A binder for this site on an HxlR-family transcriptional regulator from Actinoplanes has a mixed chemical problem to solve: it must cover exposed hydrophobic side chains on the target's helices while accommodating the charged groups around them.

Target sequence: MILGHLGLTGQSGTILCPGSLEVTIVSQPSRAGGCKAIVATKWMLILLHDLLPGPRRFTELKRDLDGISQRMLTATLRSLERDGLLTRTVHNAMPPHVSYALTPMGREMLAAAEPLMAWSTGNLPEIQAARADYDHRAGTEQNP

Starting binder, a 63-residue helical miniprotein: PSEEDLIRLLKKFPRLALLVFAIFEVTGGNKEKMIRQLRRLAKNAEPEDRRIYEEIIRELESL

Computed backbone of the complex, before any changes:
Amino acid sequence: MILGHLGLTGQSGTILCPGSLEVTIVSQPSRAGGCKAIVATKWMLILLHDLLPGPRRFTELKRDLDGISQRMLTATLRSLERDGLLTRTVHNAMPPHVSYALTPMGREMLAAAEPLMAWSTGNLPEIQAARADYDHRAGTEQNP
Amino acid sequence: PSEEDLIRLLKKFPRLALLVFAIFEVTGGNKEKMIRQLRRLAKNAEPEDRRIYEEIIRELESL
């Protein structure tokens, strides 16, 4: 149960992207958030797509992202804001409210991730064959 | 959908492949939940992307 949480097996917590991208579990904040954002947070990808049509409020996002906890949504929004992928705006209307919107960099990050995913899926049969060959050789060496 | 069905779907629709994968992960691969999320996103999508969403939904419904 706990070992799958650490990403040691590659079944849980692993993005479908092939082994050219490392899954990194980091206990400290990372300044190179682009690759970590793709690897670490499936909710980030859905959230960014939900913001493509325009700004959204927290309650609208919470309602629409079925299955996300309030804590997870809060953490995801903070991480994306910290990385400059979205902005948080306080409107001094009556009553005051907050909205979240993609930045140009947030839109560009989504576009940049598309060809990487396409490469990954296009090469998946070759990667699976390489993994199978490696696993066969490793199993043969351990049990000659 | 199986892992094989997912991979076939991702190859067929590269434009939204990363999103489809993320939805598969958060729904635990539950087909009905995946379709619900895709329909919600399609509703507000640009016309070009909406067509792709609808094709993906049809593929999932056929499974």
């Amino acid at each position: 149960m706990i070992l799958g949480h650490l990403g040691l097996t590659g079944q849980s917590g692993t993005i479908l992207c092939p082994g050219s991208l490392e899954v990194t579990i980091v206990s400290q904040p990372s300044r190179a958030g682009g690759c970590k954002a793709i690897v670490a947070t499936k909710w980030m990808l859905i959230l960014l797509h939900d913001l493509l049509p325009g700004p959204r409020r927290f309650t609208e996002l919470k309602r629409d992202l079925d299955g996300i906890s309030q804590r997870m949504l809060t953490a995801t929004l903070r991480s994306l804001e910290r990385d400059g992928l979205l902005t948080r705006t306080v409107h001094n209307a009556m009553p005051p409210h907050v909205s979240y919107a993609l930045t140009p960099m947030g839109r560009e990050m989504l576009a940049a991730a598309e060809p990487l995913m396409a490469w990954s899926t296009g090469n998946l049969p070759e990667i699976q064959a390489a993994r199978a060959d490696y696993d066969h050789r490793a199993g043969t060496e351990q049990n000659p | 959908p199986s892992e094989e069905d997912l991979i076939r779907l991702l190859k067929k629709f590269p434009r939204l492949a990363l999103l489809v994968f993320a939805i598969f992960e958060v729904t635990g691969g539950n087909k009905e939940k995946m379709i619900r999320q895709l329909r919600r996103l399609a509703k507000n999508a640009e016309p070009e992307d909406r067509r792709i969403y609808e094709e993906i939904i049809r593929e999932l419904e056929s499974l």

All structures and mutation effects here are computed, not measured. Each step mutates the binder and is compared with the reference, the best design so far.

## Step 1: Helix 2

Together, F21Y, A22F and V26R are predicted to be strongly deleterious, and no reliable pose emerges. In the reference, binder Ala22 sits against target Lys42, Leu45 and Ile46, and binder Val26 against target Lys42, Trp43 and Ile46. Larger side chains may not fit.

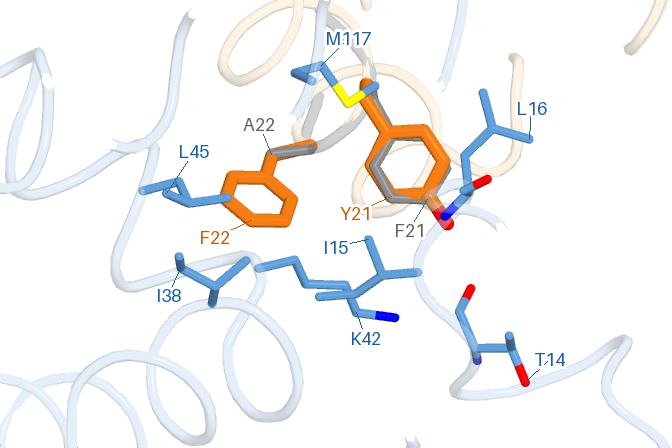
F21Y and A22F, overlaid on the reference pose near target Leu16, Lys42, Leu45 and Met117, with old side chains gray, new ones orange and target residues blue. Dashes in these pictures mark polar contacts in a single prediction; only those that persist from model to model count as bonds in the text.

## Step 2: Positions 11 and 21

The prediction for K11A with F21Y is neutral. Shortening binder Lys11 nearly removes its contact with target Thr121. Where binder Phe21 met target Leu16 and Met117, tyrosine lies along target residues 15–18 and Leu21, hydrogen bonding to the Leu16 backbone. Gains and losses may cancel.

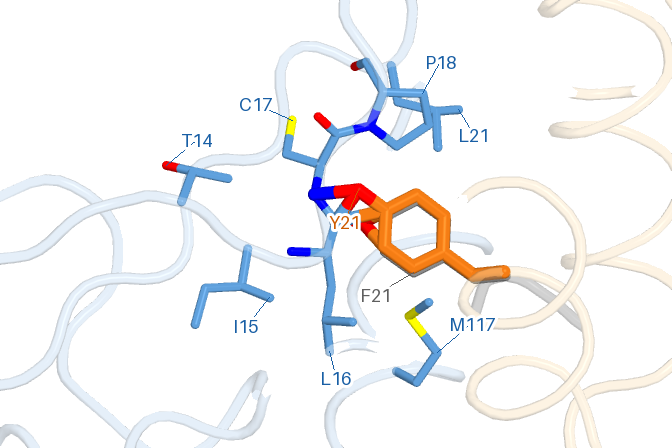
F21Y beside target Ile15, Leu16, Cys17, Pro18 and Leu21.

## Step 3: Positions 19, 25 and 26

L19I, E25L and V26M are predicted to be highly deleterious as a set, leaving the pose uncertain. In the reference, these positions cover target Lys42, Trp43, Ile46 and His49. The replacements are all hydrophobic, so shape may matter, as may losing an acid beside that lysine.

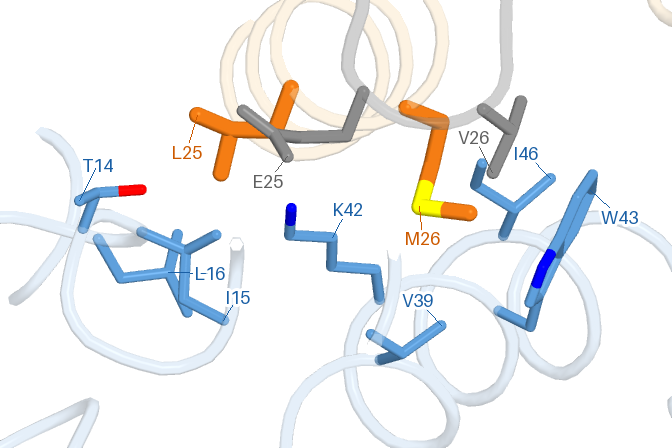
V26M and E25L near target Lys42, Trp43 and Ile46.

## Step 4: Positions 22 and 26

A22F plus V26R has a strongly deleterious predicted effect, again without a dependable pose. The loss in step 1 therefore does not require F21Y. Crowding or a positive charge near target Lys42 could be responsible.

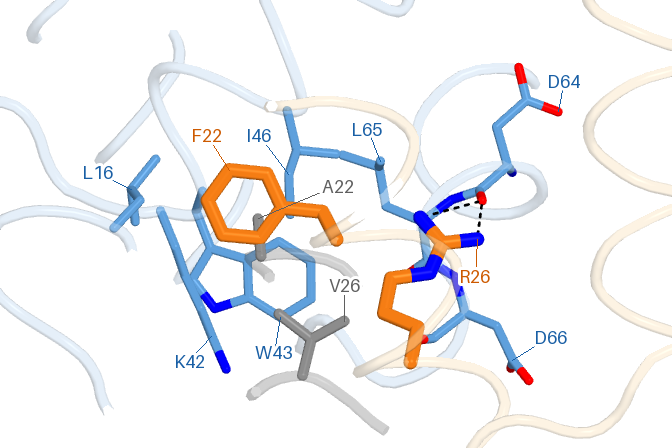
A22F and V26R near target Lys42, Trp43 and Ile46.

## Step 5: Charge and polarity

P14D, R15E, L19N and Y53Q are jointly predicted to be severely deleterious. No trustworthy pose remains. Binder Arg15 had formed a salt bridge with target Glu114, which two new acids might repel. Asparagine also puts a polar group where binder Leu19 covered target Ile46 and His49.

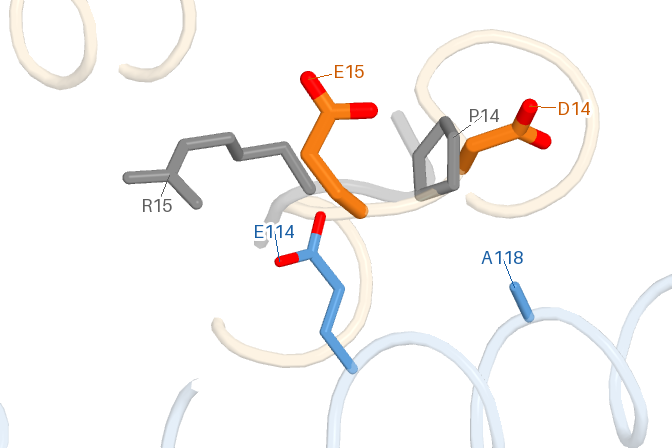
P14D and R15E, overlaid on the reference pose near target Glu114 and Ala118.

## Step 6: Helices 2 and 3

A large deleterious effect is predicted for L19I, A22N, V26I and L41Y, with no convincing pose. The first three originally share target Ile46, while binder Leu41 rests on target His49 and Asp50. Altered branching, polarity and bulk could each disturb this fit.

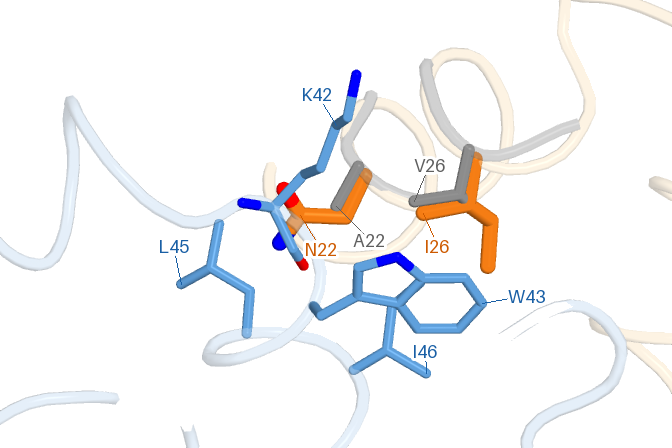
V26I and A22N, overlaid on the reference pose near target Lys42, Trp43, Leu45 and Ile46.

## Step 7: Positions 15 and 21

R15K with F21Y is predicted to be strongly beneficial and becomes the reference. Binder Lys15 only grazes target Glu114, the former salt-bridge partner, while binder Tyr21 keeps target Met117 and exchanges Leu16 for Pro18.

The pose shifts: binder Arg36 and Gln37 reach target Leu65 and Asp66, and binder Arg40 gives up its salt bridge to target Asp50 but escapes the like-charged target Arg56. Since F21Y was neutral alongside K11A, this rearrangement may matter more than the hydroxyl itself.

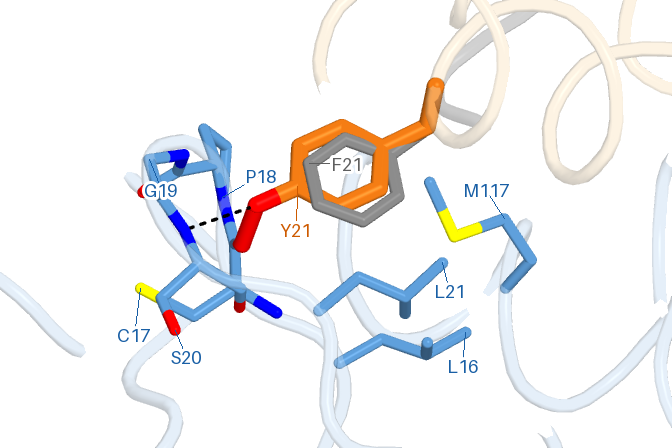
F21Y beside target Leu16, Pro18 and Met117.

## Step 8: The loop after helix 3

A45V and E46R come out neutral in the prediction and are not kept. Binder position 45 hardly meets target Pro53 with either side chain, and arginine loses the contact binder Glu46 made there. That contact apparently contributes little.

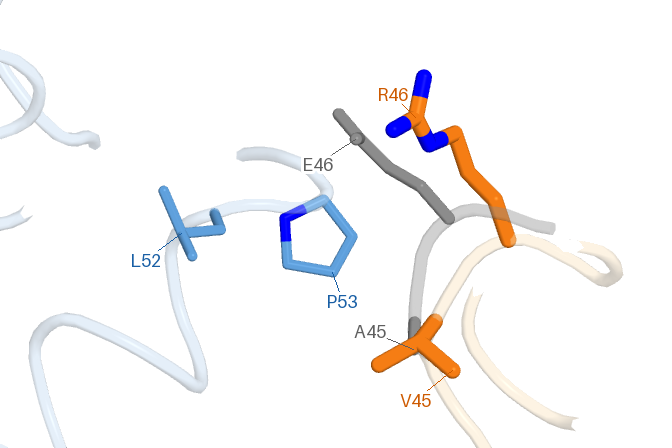
E46R and A45V near target Leu52 and Pro53.

## Step 9: Positions 10, 15 and 44

The trio L10M, K15R and N44R is predicted to be beneficial and is carried forward. Binder Met10 lies against target Met117 and Thr121, where leucine only brushed Thr121. The restored binder Arg15 remains marginal at target Glu114.

Binder Asn44 simply rested on target Arg56. Arginine adds salt bridges to target Asp50 and Asp64 and hydrogen bonds to the Asp50 and Gly54 backbones. This network plausibly outweighs repulsion from Arg56, although its share is not isolated.

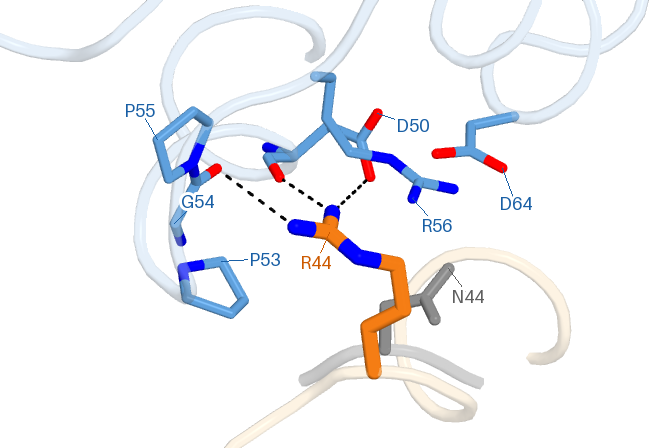
N44R among target Asp50, Pro53, Gly54, Arg56 and Asp64.

## Step 10: Positions 6, 17, 18 and 46

L6N, A17S, L18T and E46M give a beneficial predicted result, and all enter the reference. Binder Thr18 trades leucine's contact with target Leu45 for Ala113 and a hydrogen bond to His49, keeping Met117. Binder Met46 settles on target Leu52 and Pro53, where glutamate had no stable partner. Either could help, as the polar and nonpolar groups each find a match. Binder positions 6 and 17 make little or no contact.

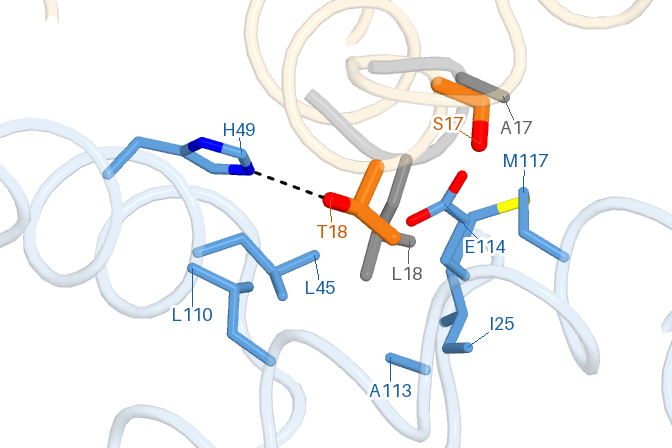
L18T and A17S near target His49, Ala113, Glu114 and Met117.

## Step 11: Positions 25 and 37

E25S combined with Q37R is predicted to be deleterious. Binder Ser25 still touches target Lys42, but without a complementary charge. Binder Gln37 hydrogen bonded to the backbones of target Asp64 and Asp66, and arginine keeps only the latter. Binder Arg44 also loses its salt bridge to target Asp64, suggesting a disturbed network.

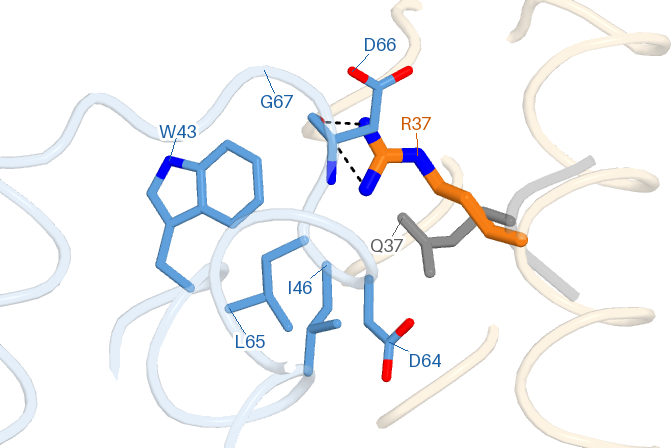
Q37R beside target Asp64, Leu65 and Asp66.

## Step 12: Aliphatic side chains

For P14M, Y21L, E25L and V26I, the predicted effect is strongly deleterious, and the pose becomes unreliable. The set removes the binder's aromatic ring from target Leu45 and Met117 and alters its cover of target Lys42, Trp43 and Ile46. The cause cannot be narrowed further.

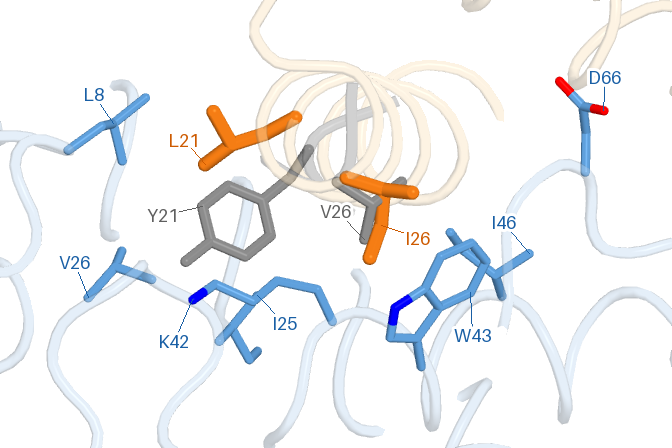
Y21L and V26I, overlaid on the reference pose near target Lys42, Trp43 and Ile46.

## Step 13: Positions 16 and 19

Pairing L16Y with L19I is predicted to be deleterious. Binder position 16 swaps a glancing contact with target His49 for one with Glu114, and binder Ile19 keeps leucine's partners, target Ile46 and His49. These contacts explain little, though binder Met46 also leaves target Leu52 and Pro53.

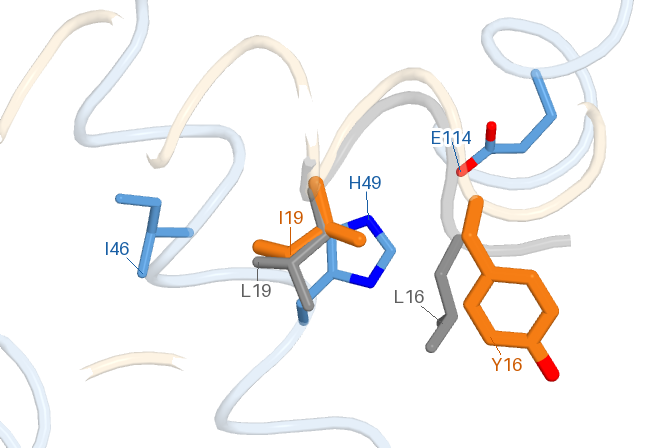
L19I and L16Y near target Ile46, His49 and Glu114.

## Step 14: Positions 19, 36 and 44

L19Y, R36H and R44E are predicted to be very deleterious together. Binder Tyr19 still covers target Ile46 and His49, but binder His36 loses the salt bridge to target Asp66. Binder Glu44 retains only target Pro53, probably because an acid suits neither Asp50 nor Asp64. New salt bridges from binder Lys33 and Arg40 do not compensate.

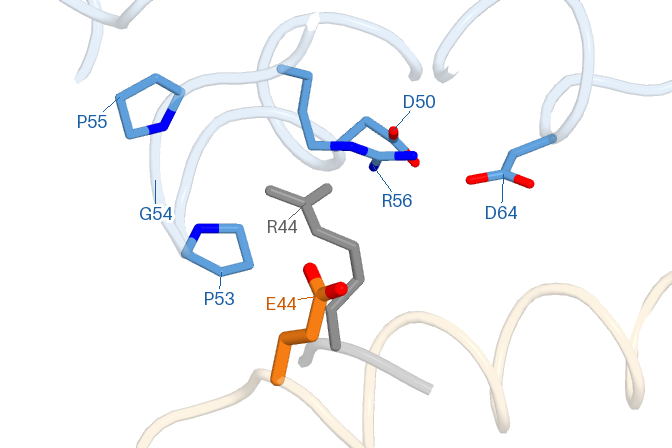
R44E near target Asp50, Pro53, Arg56 and Asp64.

## Step 15: Positions 18, 21 and 44

The combination T18F, Y21F and R44N is strongly deleterious in the prediction. Binder Phe18 contacts target His49, Leu110 and Met117 but cannot supply threonine's hydrogen bond. Binder Phe21 keeps target Met117 while leaving Leu45 for Cys17 and Pro18. Binder Asn44 hydrogen bonds to target Asp50 and Arg56, which may be poor compensation for arginine's salt bridges.

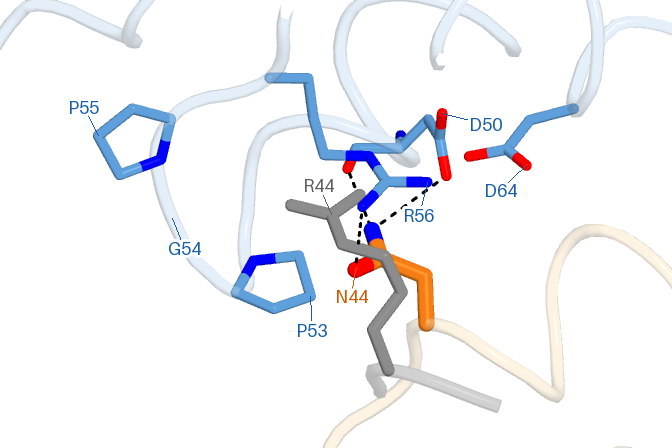
R44N near target Asp50, Arg56 and Asp64.

## Step 16: Positions 15, 18, 26 and 37

R15Y, T18S, V26A and Q37M are predicted to be deleterious overall. Binder Tyr15 loses a backbone hydrogen bond to target Glu114, whereas binder Ser18 bonds to both His49 and Glu114. Binder Ala26 keeps only target Trp43, and binder Met37 replaces glutamine's hydrogen bonds with packing on target Trp43, Ile46 and Asp66. The thinner cover at 26 and lost bonds at 37 may outweigh the gains.

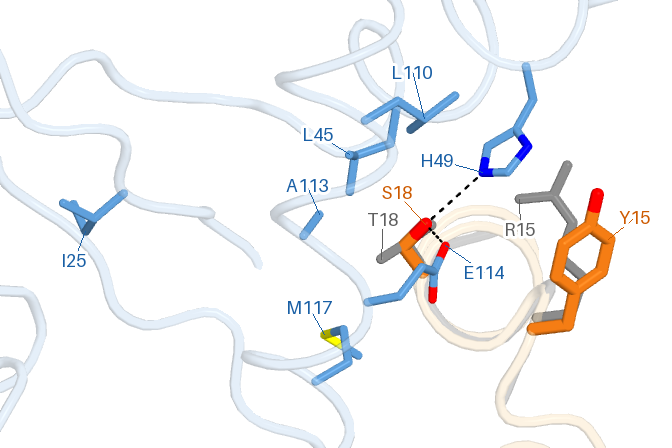
T18S and R15Y near target Leu45, His49 and Glu114.

## What this target wants

The best design is the reference from step 10, carrying L6N, L10M, A17S, L18T, F21Y, N44R and E46M. It is predicted to be much better than the start, with a confidently modelled interface.

Final sequence: PSEEDNIRLMKKFPRLSTLVYAIFEVTGGNKEKMIRQLRRLAKRAMPEDRRIYEEIIRELESL

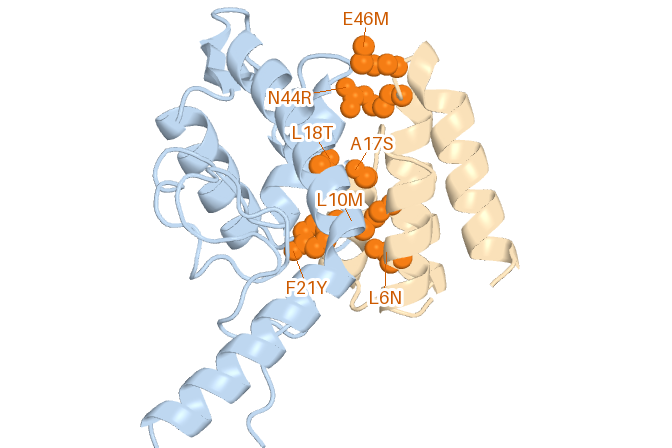
The final complex, with the target pale blue, the binder pale orange and mutated side chains as orange spheres.

Because the mutations came in groups, individual preferences are inferences. The predictions favor a closely fitted binder helix 2, with Leu19, Ala22, Ile23 and Val26 around target Ile46, Glu25 beside target Lys42, a small hydroxyl-bearing Thr18 at target His49, and an aromatic Tyr21 on target Met117. Binder Met10 and Met46 extend the nonpolar cover toward target Thr121 and Pro53.

On binder helix 3, they favor Arg44 for target Asp50 and Asp64, Arg36 for target Asp66, and the amide of Gln37 for the target's loop backbone. They disfavor sets that enlarge binder positions 22 or 26, replace Leu19, or put acids at 15 or 44, facing the target's own carboxylates.